# Side-chain replacements in a minibinder against a HigA family antitoxin

The site on the HigA family addiction module antitoxin of *Piscirickettsia salmonis* mixes leucines and methionines with charged side chains and an N-terminal loop. A binder must cover the nonpolar surface while accommodating polar groups that are costly to strip of water. All structures and binding effects described here are computational predictions, not measurements.

Target sequence: MSRMHNPPHPGLLLAEMCDGIKEEQGLSRNAIAKHLKVTPGALSNVINGKASVTATMAIKLSKAFSVSAETWLRMQEAFDLWQAEKACKREKIEPLFKPSV

Starting 87-residue binder: SIKFLLKFYLKFLKVIKNSSYEEIQKKKGDGFPSKKDYEEILKLAEKLEKIDKRGNYTDEEVKEVLDELEQFFVYIFSFYLTVKQQQ

Structure prediction before any mutation:
Amino acid sequence: MSRMHNPPHPGLLLAEMCDGIKEEQGLSRNAIAKHLKVTPGALSNVINGKASVTATMAIKLSKAFSVSAETWLRMQEAFDLWQAEKACKREKIEPLFKPSV
Amino acid sequence: SIKFLLKFYLKFLKVIKNSSYEEIQKKKGDGFPSKKDYEEILKLAEKLEKIDKRGNYTDEEVKEVLDELEQFFVYIFSFYLTVKQQQ
Repeated sequence: MSRMHNPPHPGLLLAEMCDGIKEEQGLSRNAIAKHLKVTPGALSNVINGKASVTATMAIKLSKAFSVSAETWLRMQEAFDLWQAEKACKREKIEPLFKPSV
Repeated sequence: SIKFLLKFYLKFLKVIKNSSYEEIQKKKGDGFPSKKDYEEILKLAEKLEKIDKRGNYTDEEVKEVLDELEQFFVYIFSFYLTVKQQQ
């Protein structure tokens, strides 16, 4: 089963959106974090790829930005699966049942 | 604002429009997006560009196109970042 290669961490999208809001409205990342009701550290960790977009964060982002919670989570899923597949490349796990094709 | 979102999406879509399907597959893997989805993305991108060039658009007109584009957003954004990091 194949997947899209090297999907970006959703934090890069969040950084792009924060930069756009700063350019349009003059809001700092700290002001954006306050609007989202998260700490500046929590926002920074997602932007820098140190923390995942959780379902709670995805809901908050969807309310503040025009990108659905599902889209945030799909981006996180794509990133996580790409990383996990790389990490598990050497592990040989045999099927517990025989595939039909 | 809707104007912000319009310009935001167009920024990403411009990179895809300037690339061939083969180039995208080379960077993101065969079938990502599918040929059918790639053609739909280009159709929607052209529609959004026409709205932008015309001006005097309503929020609903733009949002209708952006809602259709959202299903492809992971591909659009991923490719944009791949190209941006190489340039």

Binder helix 1 lies along the target from Leu13 to Glu24. Helix 2 and the following loop meet the target's N-terminus, and helix 4 spans the surface around target Pro8, Leu13 and Met75. Replacements always refer to the binder. Each candidate is built on, and compared with, the working design, meaning the best so far. Because replacements come in groups, their individual contributions remain uncertain.

## The target's N-terminal loop and its neighbours

Candidate 1 combines p.Phe32Ile, p.Glu70Ile and p.Gln85Trp, and is predicted to be damaging. Ile32 preserves packing against target Ser2, Arg3 and Met4, while Trp85 finds no steady partner. Ile70 cannot make the hydrogen bonds that glutamate forms with target Ser68 and Thr71, a plausible source of the decline.

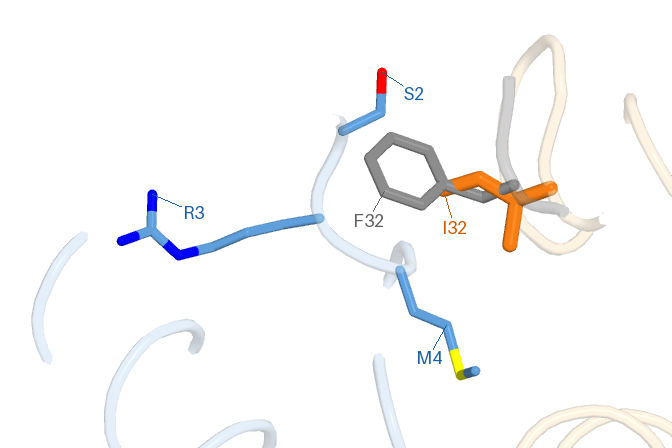
Position 32 in p.Phe32Ile beside target Ser2, Arg3 and Met4, with the old side chain gray, the new one orange and target residues blue. Throughout, dashed lines are the polar contacts of just the one model drawn; only those that persist from model to model count as bonds in the text.

With p.Lys27Ser, p.Lys28Tyr and p.Gln71Trp, the modelled interface deteriorates. Tyr28 still meets target Met4 but loses lysine's hydrogen bonds to the backbone of target His5 and Asn6. Binder Phe32 also leaves target Ser2 and Arg3, suggesting a looser hold on the loop. Ser27 and Trp71 offer little contact.

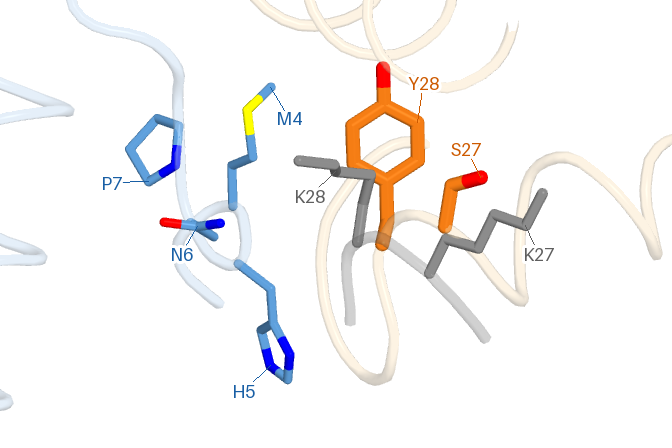
Replacements p.Lys28Tyr and p.Lys27Ser near target Met4, His5 and Asn6.

The combination of p.Phe4Val, p.Tyr9Arg and p.Phe32Leu is also predicted to be damaging. Val4 trades target Gly20 and Glu24 for Gln25, and Leu32 retains only target Ser2. A new hydrogen bond from Arg9 to the target Ser66 backbone apparently does not compensate for removing the two rings.

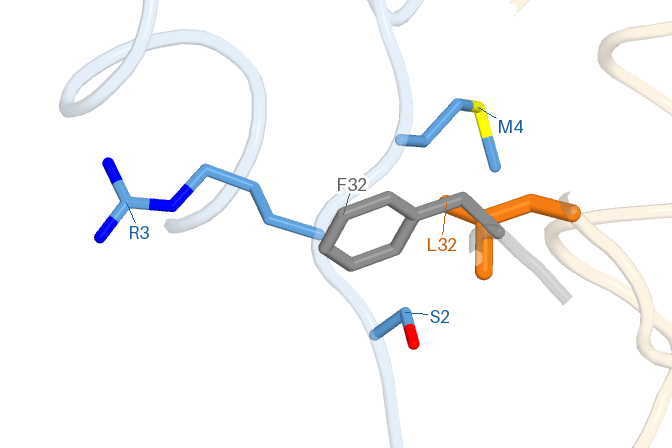
Replacement p.Phe32Leu beside target Ser2, Arg3 and Met4.

Candidate 4 carries p.Lys28Leu, p.Phe32Asn and p.Val74Glu, and the modelled interface improves. Leu28 keeps the backbone-to-backbone hydrogen bond with target His5 and offers target Met4 a wholly nonpolar neighbour. Asn32 exchanges some packing for a hydrogen bond to the target Ser2 backbone. Glu74 still lies against target Arg74 and Met75, adding a salt bridge to the arginine. All three are carried into the new working design.

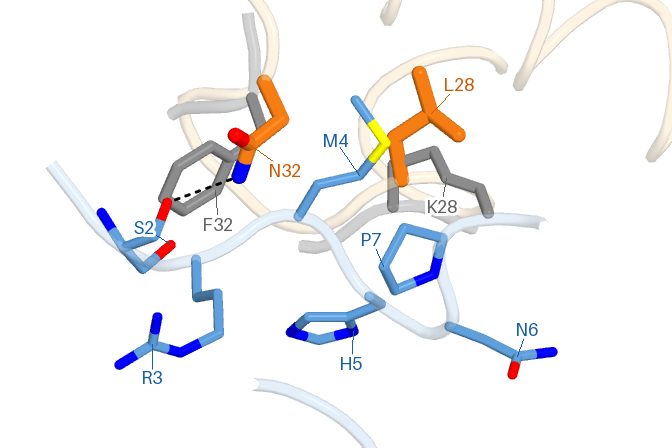
Replacements p.Lys28Leu and p.Phe32Asn along target Ser2 to Pro7.

## The helical face and its polar margins

Introducing p.Asn32Tyr, p.Glu74Asp and p.Phe77Met is predicted to be damaging. Tyr32 rests on target Arg3 and Met4 without the Ser2 hydrogen bond. The shorter Asp74 keeps the salt bridge but not the packing. Where Phe77 spans target Pro8, Leu12, Leu13, Glu16 and Met75, methionine reaches only Leu13, suggesting that this surface favors a broad ring.

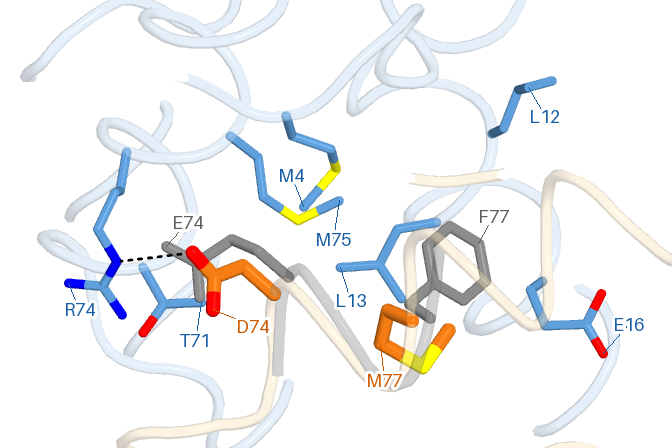
Replacements p.Phe77Met and p.Glu74Asp near target Leu13, Arg74 and Met75.

The modelled interface deteriorates sharply with p.Phe4Trp, p.Glu70Phe and p.Tyr80Phe. Trp4 retains target Gly20, Ile21 and Glu24, and position 80 still only grazes target Glu16. The clearest change is Phe70, which settles against target Val67 and forfeits the bonds to Ser68 and Thr71. As with isoleucine, a nonpolar group seems poorly matched to these hydroxyls.

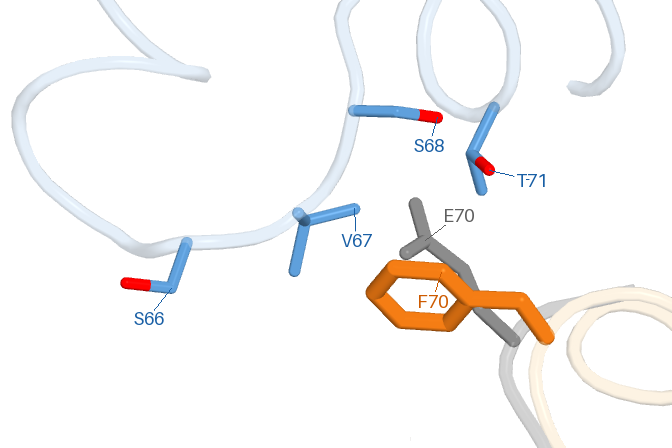
Replacement p.Glu70Phe beside target Val67, Ser68 and Thr71.

Candidate 7, with p.Ser1Ala, p.Leu28Glu and p.Glu74Gln, is predicted to be strongly damaging. Ala1 lacks the hydroxyl available to bond with target Glu24. Glu28 loses both packing on target Met4 and the backbone bond to His5. Gln74 reaches target Met4 but, being neutral, cannot form the salt bridge. Losses at separate sites may therefore add up.

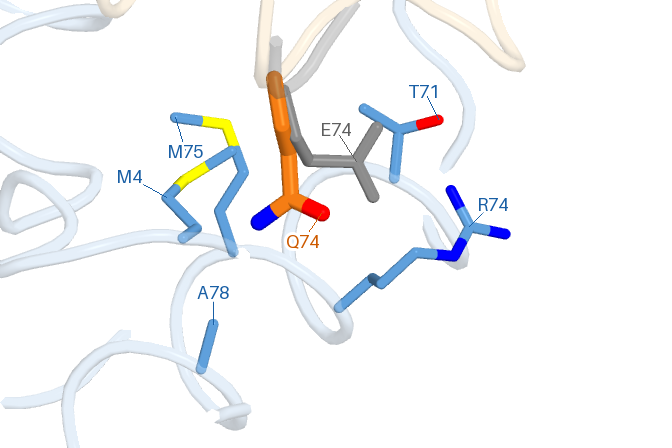
Replacement p.Glu74Gln among target Met4, Arg74 and Met75.

A large deterioration of the modelled interface follows p.Phe4Tyr, p.Tyr80His and p.Lys84Tyr. Tyr4 loses target Ile21, perhaps because its hydroxyl suits that nonpolar neighbour poorly. Neither His80 nor Tyr84 makes steady contact, and the salt bridge from position 84 to target Glu16 disappears.

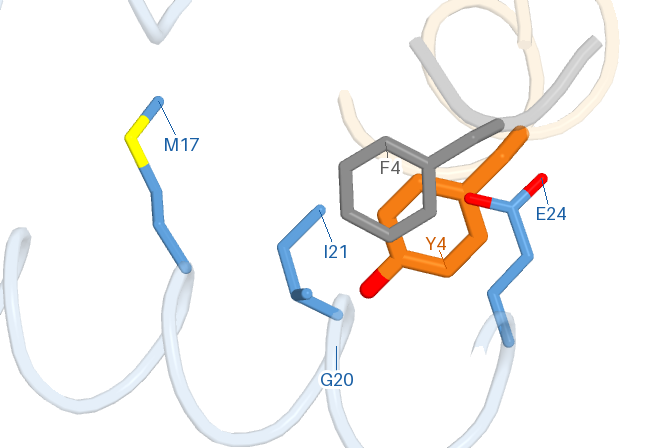
Replacement p.Phe4Tyr beside target Gly20, Ile21 and Glu24.

Together, p.Ser1Gln, p.Leu28Phe and p.Tyr80Leu are predicted to be highly damaging. Gln1 drops the bond to target Glu24, while Leu80 and binder Phe77 lose touch with target Glu16. Phe28 preserves leucine's contacts, however, and these modest changes do not fully explain the size of the effect.

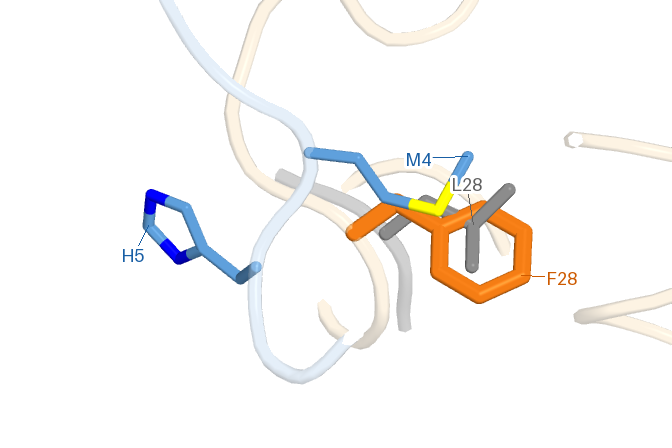
Replacement p.Leu28Phe next to target Met4 and His5.

In candidate 10, p.Phe4Tyr, p.Glu70Gly and p.Phe77Trp cause the modelled interface to deteriorate markedly. Tyr4 again misses target Ile21, and Gly70 has no side chain to bond with target Ser68 or Thr71. Although larger than phenylalanine, Trp77 loses target Pro8 and Met75, so shape may matter more than size here.

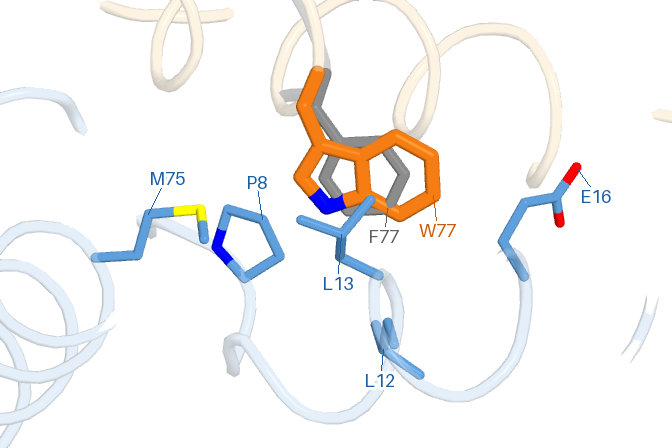
Replacement p.Phe77Trp among target Pro8, Leu12, Leu13, Glu16 and Met75.

The set p.Ser34Phe, p.Phe77Ile and p.Ser78Leu is predicted to be severely damaging. Position 34 remains without a partner, and Leu78 meets target Met4 and Pro8 just as serine does. Ile77, like methionine earlier, touches only target Leu13, probably leaving the nonpolar patch poorly covered.

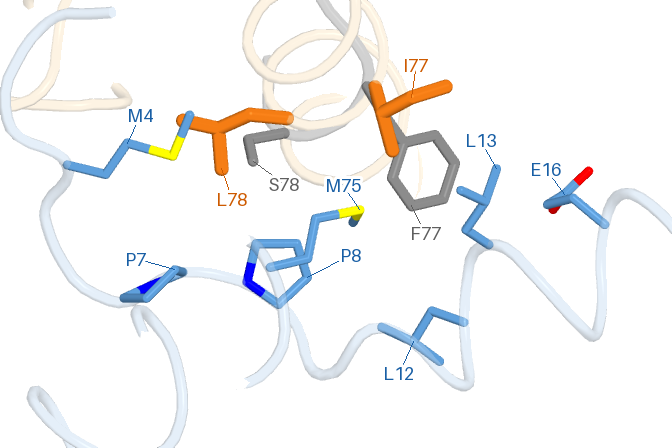
Replacements p.Phe77Ile and p.Ser78Leu near target Met4, Pro8 and Leu13.

## Around target Met4 and Glu16

With p.Leu28Lys, p.Phe72Tyr and p.Glu74Val, the modelled interface deteriorates substantially. Tyr72 gains target Met1, while Val74 lies on target Met4 and Met75 without the Arg74 salt bridge. Lys28 only brushes target His5, and both it and binder Asn32 lose Met4. Lysine holds this loop in the starting design, so its fit seems to depend on its surroundings.

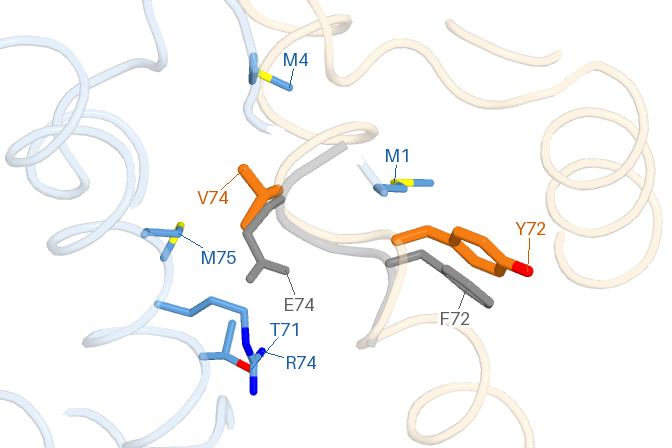
Replacements p.Glu74Val and p.Phe72Tyr near target Met1, Met4, Arg74 and Met75.

Candidate 13 brings p.Leu28Gln, p.Tyr75Phe and p.Lys84Arg, and is predicted to be strongly damaging. Arg84 preserves the salt bridge to target Glu16. Gln28 and Phe75 both make only glancing contact with target Met4, and the backbone bond to His5 is gone, again pointing to a weakened hold on the loop.

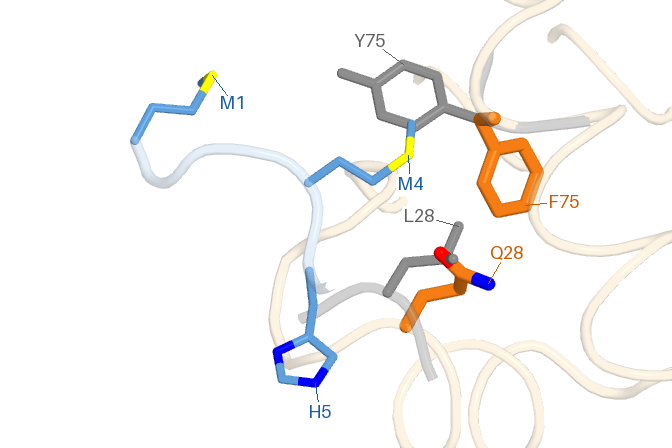
Replacements p.Leu28Gln and p.Tyr75Phe around target Met4 and His5.

For p.Phe4Tyr, p.Tyr80Ile and p.Lys84Arg, the modelled interface deteriorates steeply. Tyr4 once more loses target Ile21, and Ile80 has no steady partner. Arg84 keeps its salt bridge, but binder Phe8 and Lys11 both release target Glu16, which may reflect poorer seating of helix 1.

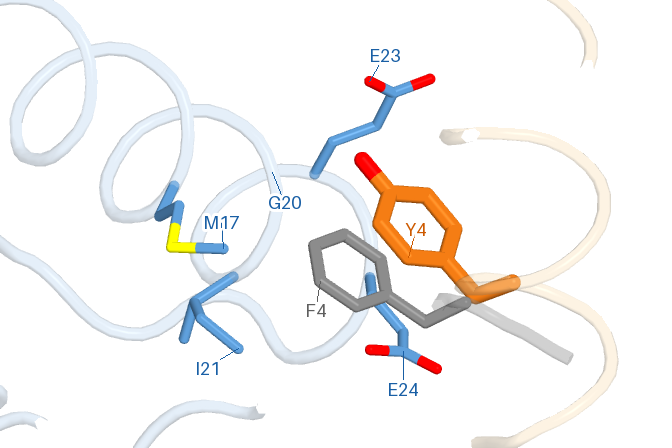
Replacement p.Phe4Tyr near target Met17, Gly20, Ile21 and Glu24.

## Around target Leu12, Leu13 and Thr71

The replacements p.Phe4Leu, p.Phe8Ala and p.Leu81Phe are predicted to be tolerated, with essentially no net change. Leu4 keeps target Gly20 and Ile21, whereas Ala8 gives up target Leu13, Glu16 and Met17. Phe81 adds Leu13 to its contacts with target Pro8 and Leu12, and binder Phe12 also reaches Leu13, possibly offsetting the loss. The working design stays as it is.

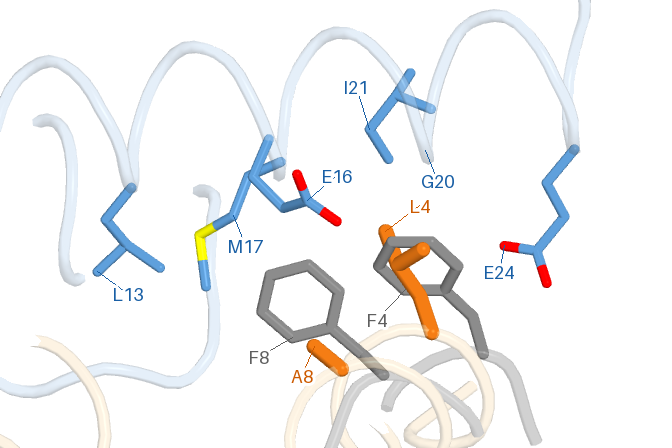
Replacements p.Phe4Leu and p.Phe8Ala along target Leu13 to Glu24.

Candidate 16, comprising p.Lys11Leu, p.Tyr80Arg and p.Leu81Asn, is predicted to be severely damaging. No reliable binding arrangement emerges, so its contacts cannot be assigned. Leu11 cannot form lysine's salt bridge with target Glu16, and Asn81 puts a polar amide where leucine covers target Pro8 and Leu12. Either could contribute, as could the added charge of Arg80.

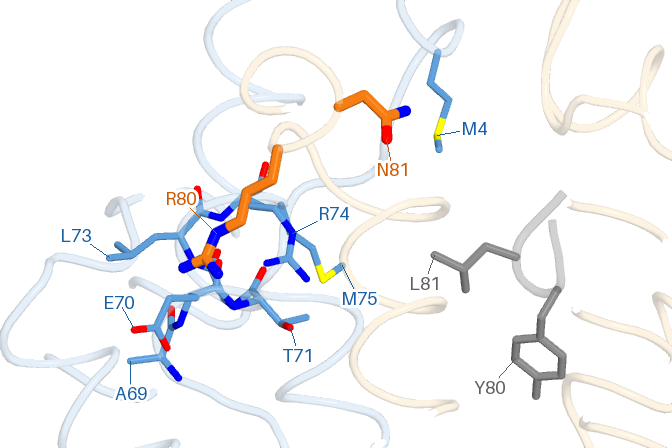
Replacements p.Leu81Asn and p.Tyr80Arg, laid onto the working design's pose, with target Met4 and Ala69 to Met75 drawn.

With p.Asn32Phe, p.Phe73Asn and p.Glu74Val, the modelled interface improves greatly. Phe32 regains packing across target Ser2, Arg3 and Met4. Val74 gives up the salt bridge but lies against target Thr71, Arg74 and Met75. Asn73 scarcely touches Thr71 and leaves target Leu13, while binder Phe77 now reaches target Val67 and Thr71. Removing one ring may let its neighbour settle more closely. This candidate becomes the working design.

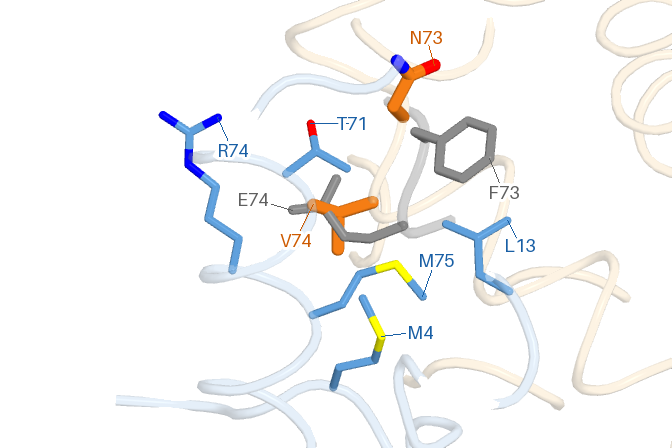
Replacements p.Glu74Val and p.Phe73Asn near target Leu13, Thr71, Arg74 and Met75.

## The resulting interface

Candidate 17 is the best design overall, with a confidently modelled interface that is predicted to be far better than the starting one.

Final sequence: SIKFLLKFYLKFLKVIKNSSYEEIQKKLGDGFPSKKDYEEILKLAEKLEKIDKRGNYTDEEVKEVLDELEQFNVYIFSFYLTVKQQQ

Positions 32 and 74 have returned to their original residues, leaving only p.Lys28Leu and p.Phe73Asn. The net predicted gain belongs to this pair, although neither is tested alone.

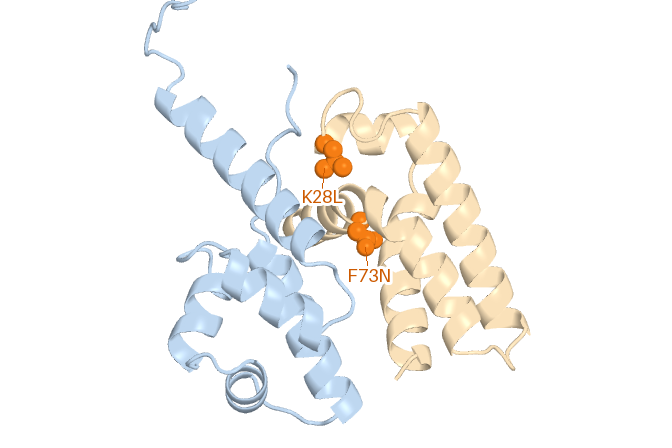
The whole final complex, with the target pale blue, the binder pale orange and side chains that differ from the start as orange spheres.

## What the target asks of a binder

At the target's N-terminus, the predictions favor binder Leu28, Phe32 and Tyr75 around Met4, with a backbone hydrogen bond from position 28 to His5. On the helical face, they favor Phe77 over target Leu13 and Met75, a smaller asparagine at binder position 73, and a nonpolar residue at 81 against target Pro8 and Leu12. Valine suits position 74 in this setting, where a salt bridge is not required. Binder position 4 appears to want phenylalanine, or perhaps leucine, against target Gly20 and Ile21.

At the margins, the favored design keeps binder Glu70 bonded to target Ser68 and Thr71, Ser1 bonded to target Glu24, and Lys11, Tyr80 and Lys84 around target Glu16. With the caveat that every replacement is tested in company, the predictions argue against removing these polar partners, placing tyrosine at position 4, exchanging Leu28 for a polar residue, or substituting methionine, isoleucine or tryptophan for Phe77.